The site on this SCO family protein from an Acidobacteriota bacterium posed a problem of mixed chemistry. Aromatic and aliphatic side chains lay among backbone groups and charged residues, so a binder had to cover greasy surface without stranding polar atoms. The starting binder was a helical miniprotein of 74 residues.

Target sequence: MAMNVFTRRDWLRTLGWTSLAGGVAARSFAWPQTTPRRWKNIPARDRIRARIPNVEVIAHTGQQFRFFDDLIYGKRVIINFMYAQCEGICVPVTQNLVKVQELLRDRVGKDLFFYSITLKPDQDDVAALRHYAEMNGVGPGWLFLTGRPEDMEALRVALGFTDPDPVRDADKSNHIGNLLLGNEPELSWCAGPGQLDPEYLVRMILWNLYDVPRHELENRLLAEKMLSKGEPQ

Starting binder: MKDFVDEFFEAMSGEEGRKNLRFFILVQLRFVVDPDDEEEIKKYFQNFPFRMSPEMMAEAMEALAELKEEFDKE

A model of the two together, with the target as the first chain:
């Protein structure tokens, strides 16, 4: 068997996909004529950097950071949006991330970092986020971020946590549930539902951010090695 | 037991799955594909790894239009 060691991009290409039928005409009509490209010859890393606001943020620890320079550059990251008094979807997502933090304790705070950004910076000051983190058992390598309302809004929009309907976009609860995953130096970015089983989330992280081959992710031994440091399963 | 890869793309199906797919495509268009490179965008959709319904394609085209409008404001 000469296959099954896939990068994320190879995997996407080999899923037996064949169809352009429904969308071909729309794509043909939508492409504008030749216009000057402002991004021509700009390295992809610099293009992506330009799209992530380097705003000042304040962690639940009291520390201040420049979002891109201090928290994204050179790192593997898991990003989501929440607010501390959210009773719906936020609770399962936070609980799943706590489980993922436990399953990946050898990595979180070392070469993988979690950032939970508040949708309500006017309610969620440092003290509120610190209390939330303590109540949920949040450990090192996971930061809850607040800041100026306009800066939090800029992060939300730039990171793609939006809805094309302005009414739904204005409803903060509609930007909860998805995780943004990134390996900044490797230019690997993807997304996934945060309410899925923590074991699925771990596999998604290992596959997309650590290039763990698909056949190893399906191996029970891999899951056991993942949890072997310090504790039996 | 289902393949992990199959589970991932099943989560992109159905009514709720379309919202997850929109976010996934938006991430790709923002961070992975050059939104000003028309040929790269065409290749991305031509090589999309699973069949997209007309509704999913409409969602993807709306996401692309939103990004290009955002870029044009700079």
């Amino acid at each position: 068997m000469a296959m099954n060691v896939f990068t994320r991009r190879d995997w996407l290409r080999t899923l037996g996909w064949t169809s352009l039928a429904g969308g071909v005409a729309a794509r043909s009509f939508a492409w504008p004529q030749t216009t000057p490209r402002r991004w021509k010859n700009i390295p992809a890393r610099d293009r992506i950097r330009a799209r992530i606001p380097n705003v000042e943020v304040i962690a639940h620890t009291g520390q201040q950071f420049r979002f891109f320079d201090d928290l994204i550059y050179g790192k593997r990251v898991i990003i989501n949006f929440m607010y501390a008094q959210c009773e719906g979807i936020c609770v399962p997502v936070t609980q799943n991330l706590v489980k993922v933090q436990e399953l990946l304790r050898d990595r979180v705070g070392k070469d993988l970092f979690f950032y939970s950004i508040t949708l309500k910076p006017d309610q969620d000051d440092v003290a509120a986020l610190r209390h939330y983190a303590e109540m949920n058992g949040v450990g090192p390598g996971w930061l809850f971020l607040t800041g100026r309302p306009e800066d939090m809004e800029a992060l939300r929009v730039a990171l793609g946590f939006t809805d094309p309907d302005p009414v739904r976009d204005a409803d903060k609860s509609n930007h909860i549930g998805n995780l943004l995953l990134g390996n900044e130096p490797e230019l690997s970015w993807c997304a996934g539902p945060g309410q899925l089983d923590p074991e699925y989330l771990v596999r998604m992280i290992l596959w997309n951010l650590y290039d763990v081959p698909r056949h190893e992710l399906e191996n029970r031994l891999l899951a056991e090695k993942m949890l072997s440091k310090g504790e039996p399963q | 037991m289902k393949d992990f890869v199959d589970e991932f793309f099943e989560a992109m199906s159905g009514e709720e799955g379309r919202k997850n797919l929109r976010f996934f495509i938006l991430v790709q268009l923002r961070f992975v594909v050059d939104p000003d490179d028309e040929e790269e965008i065409k290749k991305y959709f031509q090589n999309f790894p699973f069949r997209m319904s007309p509704e999913m394609m409409a969602e993807a085209m709306e996401a692309l239009a939103e990004l290009k409008e955002e870029f044009d404001k700079e």

Every structure and outcome here was computed, with each substitution's effect inferred from the predicted interface rather than measured.

## Step 1: position 31

Valine went in place of the binder's Phe31, which had packed against the target's Ile48, Ile52, Leu159, Leu180 and Trp189. Predicted affinity turned out lower, and the starting design remained the incumbent. The variant had no reliable docking pose; valine was probably too short to fill this hydrophobic pocket.

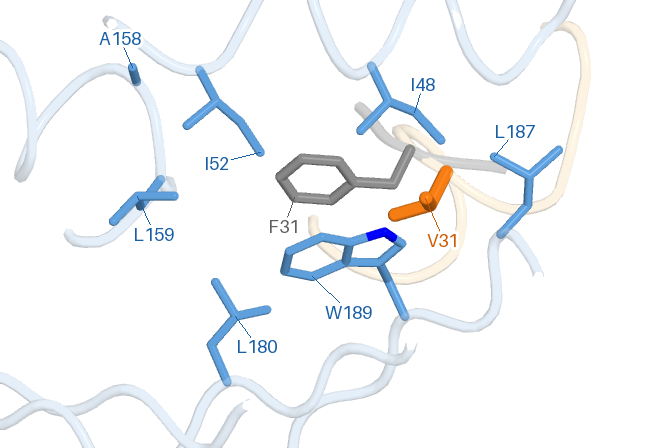
Valine (orange) in place of Phe31 (gray), with target residues in blue, including Ile48, Ile52, Leu159 and Trp189. Each close-up shows one of several predicted models, with close polar atoms joined by dashes; only those that persist from model to model count as bonds in the text.

## Step 2: positions 4 and 37

Aspartate replaced the binder's Phe4, which had rested on the target's Tyr200, Arg203, Met204, Trp207 and Leu217, and tryptophan replaced Asp37, a salt-bridge partner of the target's Arg37. In the prediction, this binder badly underperformed the incumbent. No convincing complex emerged. Charge on a greasy patch and the lost ion pair were both plausible causes.

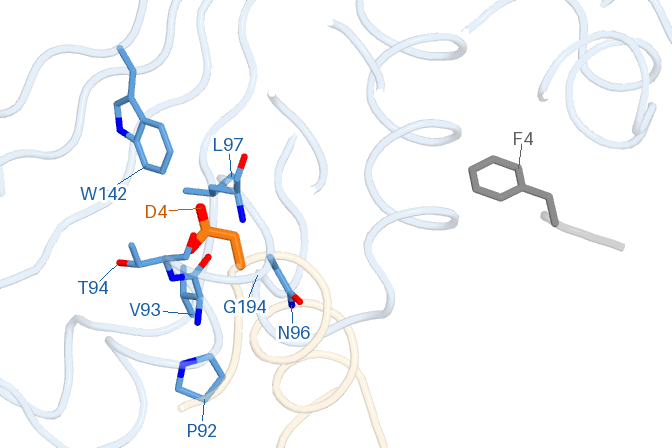
Aspartate in place of Phe4, with the variant laid onto the earlier pose and target residues including Pro92, Val93 and Trp142.

## Step 3: positions 23 and 49

Glutamine took the place of the binder's Phe23, which had touched the target's Gly160, Phe161, Asn178 and Ala191, and valine that of Pro49, which had no stable contact. The variant was expected to keep roughly the incumbent's affinity and was not adopted. In a shifted pose, Gln23 lay against Phe161 and Ile176 and hydrogen-bonded to Asn178, while Val49 stayed free. Polar bonding may have compensated for the lost ring.

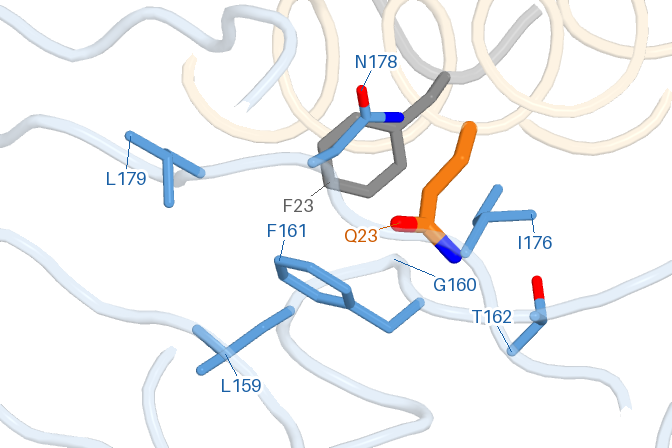
Glutamine in place of Phe23, beside the target's Phe161, Ile176 and Asn178.

## Step 4: positions 3 and 4

Threonine replaced the binder's Asp3, which had paired with the target's Arg214 but sat near Glu218, and leucine replaced Phe4 on the Tyr200 patch. The predicted binding outlook was favorable, and this became the incumbent. Thr3 packed against Glu218, while Leu4 touched Tyr200, Arg203, Leu217 and Glu218, also making a backbone hydrogen bond to that glutamate. Relief of charge repulsion, a better fit for leucine, or both could have accounted for it.

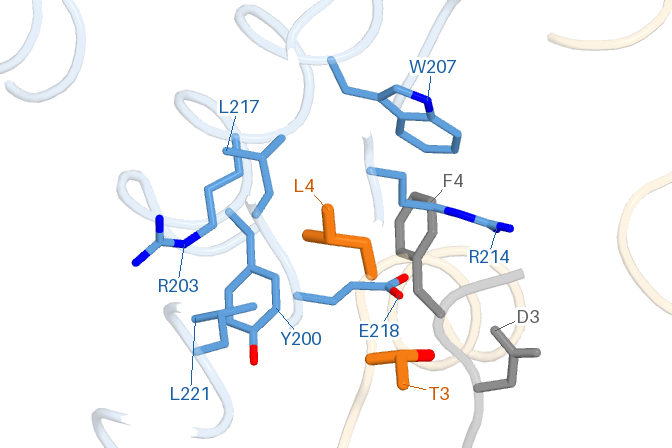
Threonine in place of Asp3 and leucine in place of Phe4, near the target's Tyr200, Arg214 and Glu218.

## Step 5: positions 4, 31 and 68

The binder received arginine in place of Leu4 on the Tyr200 patch, serine in place of Phe31 in the Ile52 pocket, and glutamate in place of Lys68, which had touched the target's Trp31. Against the incumbent, the computed result was far worse. The complex had no dependable pose. Making both hydrophobic anchors polar was the likely cause, though no single substitution could be blamed.

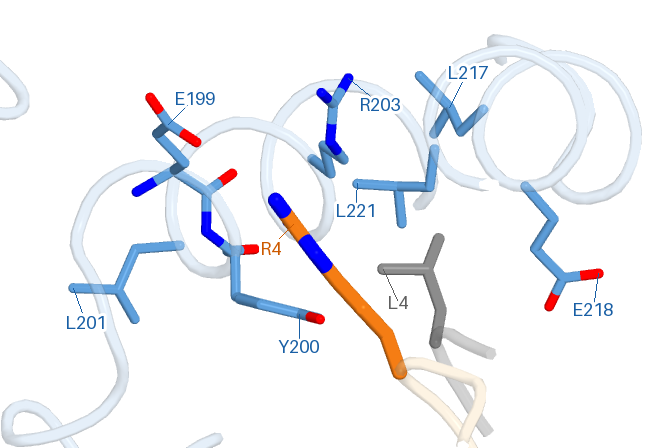
Arginine in place of Leu4, with the variant laid onto the earlier pose near the target's Tyr200, Arg203 and Glu218.

## Step 6: positions 5 and 24

Leucines replaced the binder's Val5, which had touched the target's Arg214, and Phe24, which had lain on Cys190 and Ala191. Carrying both, the binder was predicted to attach more firmly and became the incumbent. Leu24 kept the ring's partners, Leu5 reached Trp207 as well as Arg214, and the binder's Phe8 gained contact with Met204. Leucine's longer reach at position 5 may have helped, but it was not tested alone.

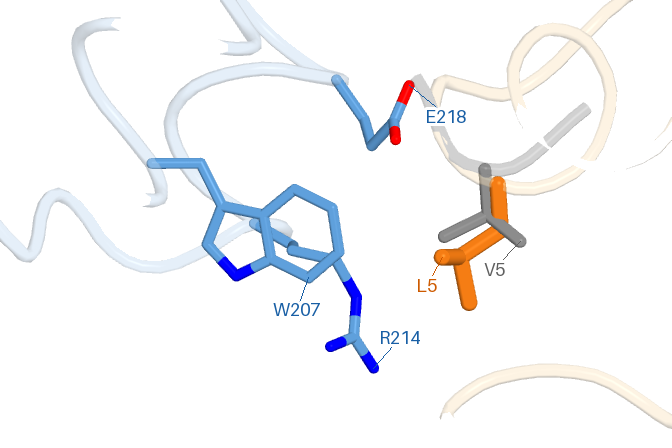
Leucine in place of Val5, with the target's Trp207, Arg214 and Glu218.

## Step 7: positions 2, 4 and 5

Histidine replaced the binder's Lys2, which had grazed the target's Tyr200, Glu218 and Leu221. Tryptophan replaced Leu4 and proline replaced Leu5, both previously against Trp207 and Arg214. Modelled affinity came out lower, so the incumbent stood. The pose moved, His2 and Pro5 had no lasting contacts, and Trp4 held only Trp207, without the backbone bond to Glu218. The indole may have been too bulky, or proline may have disturbed the first helix.

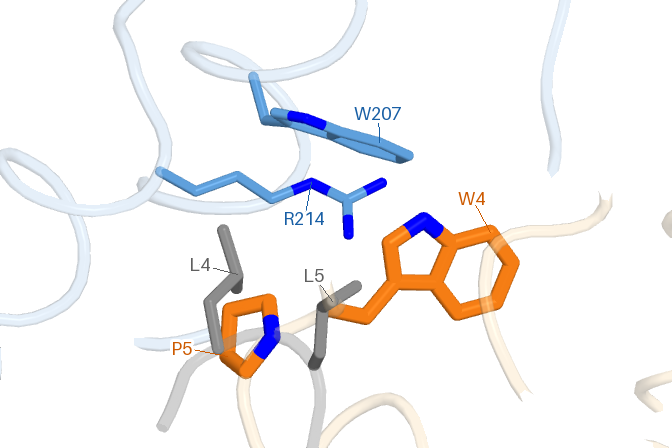
Tryptophan in place of Leu4 and proline in place of Leu5, with the old binder laid onto the new pose by the target's Trp207 and Arg214.

## Step 8: positions 4 and 50

Phenylalanine returned in place of the binder's Leu4, which had touched the target's Arg203, Trp207, Arg214 and Glu218, and arginine replaced the unengaged Phe50. This binder was predicted to underperform the incumbent. In an altered pose, Phe4 covered Tyr200, Arg203, Met204 and Trp207 but lacked the bond to Glu218, and Arg50 found no partner. Taken with step 4, this suggested that leucine suited the patch better, although an indirect effect of Arg50 remained possible.

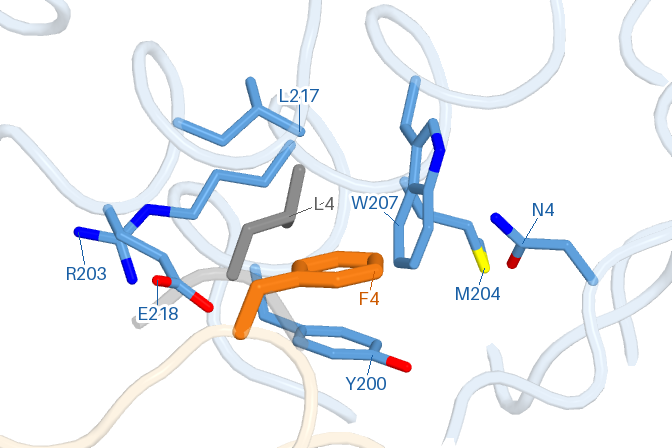
Phenylalanine in place of Leu4, among the target's Tyr200, Arg203, Met204 and Trp207.

## Step 9: position 32

Asparagine went in place of the binder's Val32, which had leaned on the target's Trp189. The variant was expected to gain affinity and took over as incumbent. The pose adjusted, and Asn32 packed against Ser188 and Trp189 while hydrogen-bonding to the Trp189 backbone. The amide probably satisfied a polar group on this strand that valine could not.

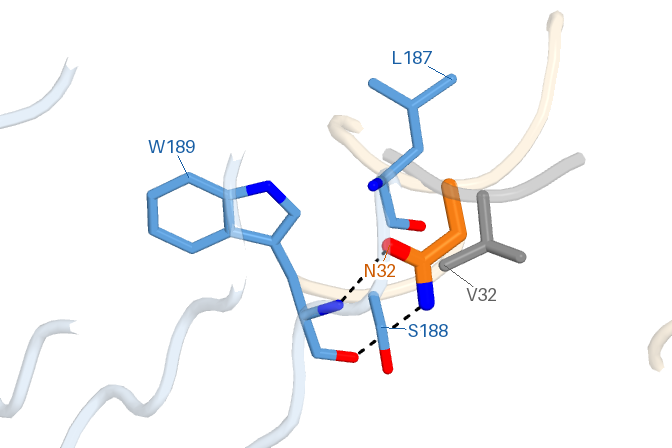
Asparagine in place of Val32, beside the target's Leu187, Ser188 and Trp189.

## Step 10: positions 8, 23 and 68

Leucine replaced the binder's Phe8, which had rested on the target's Met204 and Trp207. Histidine replaced Phe23 beside Gly160 and Phe161, and arginine replaced Lys68, by then against the target's Trp11. The computed outlook for binding was positive, making this the incumbent. After a shift in pose, Leu8 only brushed the target and Arg68 had no steady partner. His23 kept much of the ring packing and hydrogen-bonded to Asn178 and the backbone of Leu159 and Gly160. Imidazole plausibly combined the merits of phenylalanine and glutamine, though its contribution was not isolated.

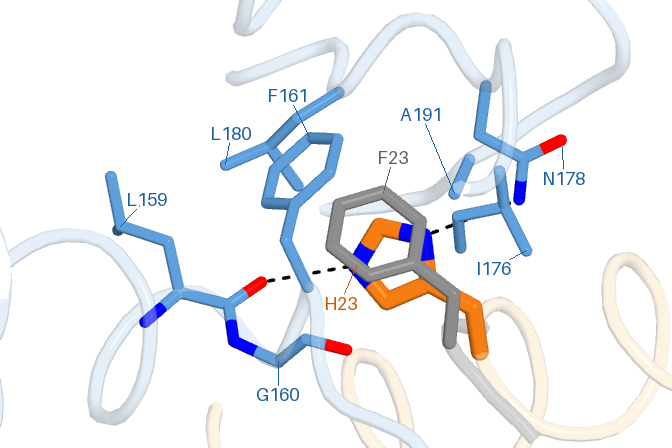
Histidine in place of Phe23, with the target's Leu159, Gly160, Phe161 and Asn178.

## Step 11: positions 30 and 62

Leucine replaced the binder's Arg30, which had sat near the target's like-charged Arg51 while bonding to the backbone of Val157 and Ala158. Isoleucine replaced Glu62, which had no regular contact. The prediction was far worse than for the incumbent. Leu30 packed on the target's Arg51, Ile62 stayed unengaged, and in the shifted pose His23 lost its bond to Gly160. Arginine's backbone bonds were probably worth more than the repulsion cost.

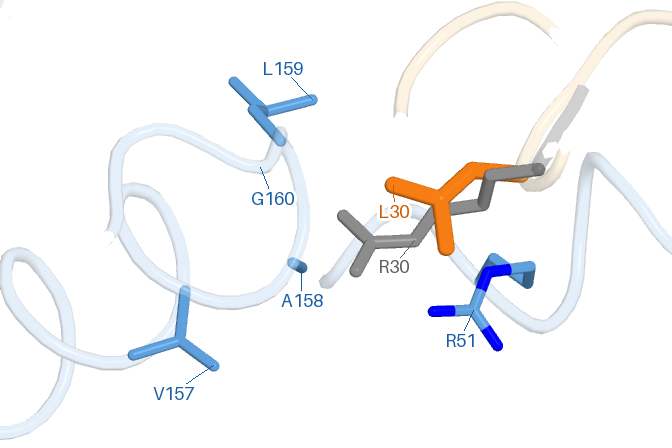
Leucine in place of Arg30, near the target's Arg51, Val157 and Ala158.

## Step 12: position 51

Glutamate replaced the binder's own Arg51, which had no persistent target contact. So altered, the binder was predicted to attach about as firmly, and the incumbent stayed. Glu51 merely grazed the target's Arg8, so this loop position was probably too peripheral for its charge to matter.

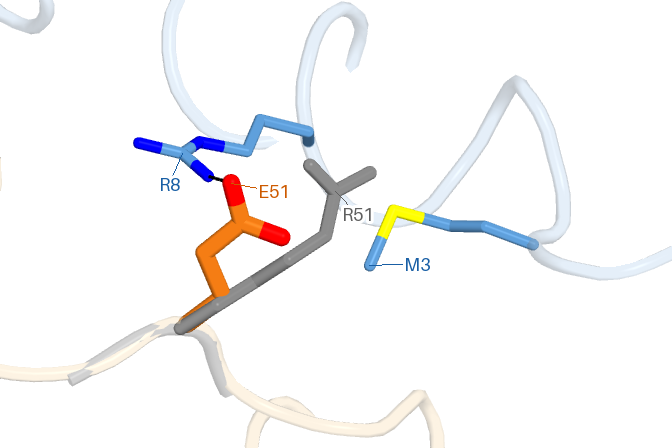
Glutamate in place of the binder's Arg51, with the old binder laid onto the new pose by the target's Met3 and Arg8.

## Step 13: positions 7 and 58

Aspartate replaced the binder's Glu7, which had packed on the target's Tyr200, and methionine replaced Ala58, which had no steady contact. Predicted affinity turned out much lower, and both were discarded. Asp7 kept Tyr200 and gained a salt bridge to Arg203, while Met58 remained unengaged. However, the binder's Lys2 lost its backbone bond to Tyr200, and Leu4 slipped off Tyr200 and Met204. Those losses may have outweighed the ion pair, but the contacts did not reveal which substitution caused them.

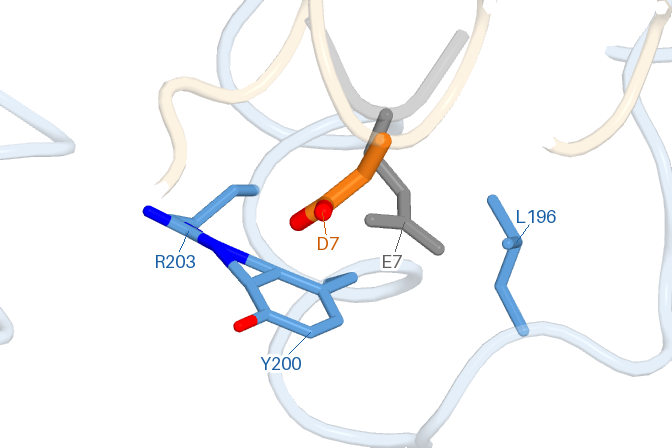
Aspartate in place of Glu7, with the target's Leu196, Tyr200 and Arg203.

## Step 14: positions 2 and 49

Glutamate replaced the binder's Lys2, whose backbone had bonded to the target's Tyr200, and lysine replaced Pro49, which by then lay on Trp207. In the model, this binder fell far short of the incumbent. The pose shifted, Glu2 only skimmed Tyr200, Leu221 and Lys225, Lys49 made no stable contact, and Leu4 lost its bond to Glu218. Either substitution could have loosened the hold on this patch.

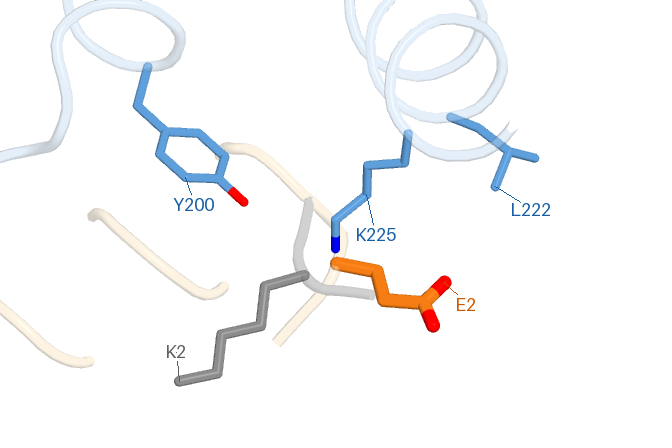
Glutamate in place of Lys2, near the target's Tyr200, Leu222 and Lys225.

## Step 15: position 36

Asparagine replaced the binder's Asp36, which had formed a salt bridge with the target's Arg37. The variant was expected to retain about the incumbent's affinity and was not taken forward. The pose moved and Asn36 had no lasting partner, suggesting that this ion pair contributed little.

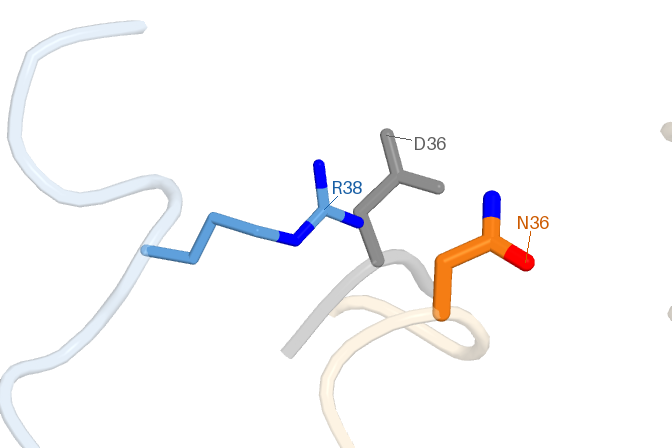
Asparagine in place of Asp36, with the old binder laid onto the new pose by the target's Arg38.

## The resulting design

The best design was the incumbent from step 10, carrying Thr3, Leu4, Leu5, Leu8, His23, Leu24, Asn32 and Arg68. It was predicted to bind far better than the starting design, with a confidently modelled interface.

Final binder: MKTLLDELFEAMSGEEGRKNLRHLILVQLRFNVDPDDEEEIKKYFQNFPFRMSPEMMAEAMEALAELREEFDKE

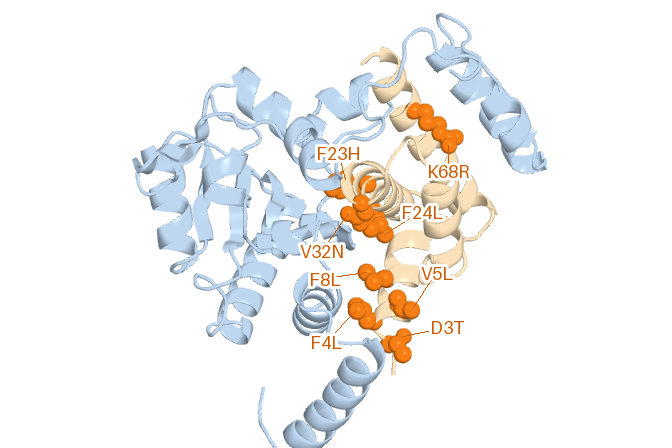
The final complex, with the target pale blue, the binder pale orange and side chains that differ from the start as orange spheres.

## What the target wanted

The predictions favored hydrophobic anchors in two places: phenylalanine at binder position 31, against the target's Ile52, Leu159 and Trp189, and leucines at 4 and 5, on the surface around Tyr200 and Trp207. Alongside these, they favored side chains that bonded to the target's backbone, namely histidine at 23, arginine at 30 and asparagine at 32. The best design also had neutral threonine at 3 beside Glu218, and retained Lys2, Glu7 and Pro49.

The predictions argued against a small residue at 31 and, less cleanly because substitutions came together, against charge or a large ring at 4, proline at 5 and leucine at 30. Salt bridges were a poor guide, since the one at position 36 appeared dispensable and a new one at 7 accompanied a large predicted loss.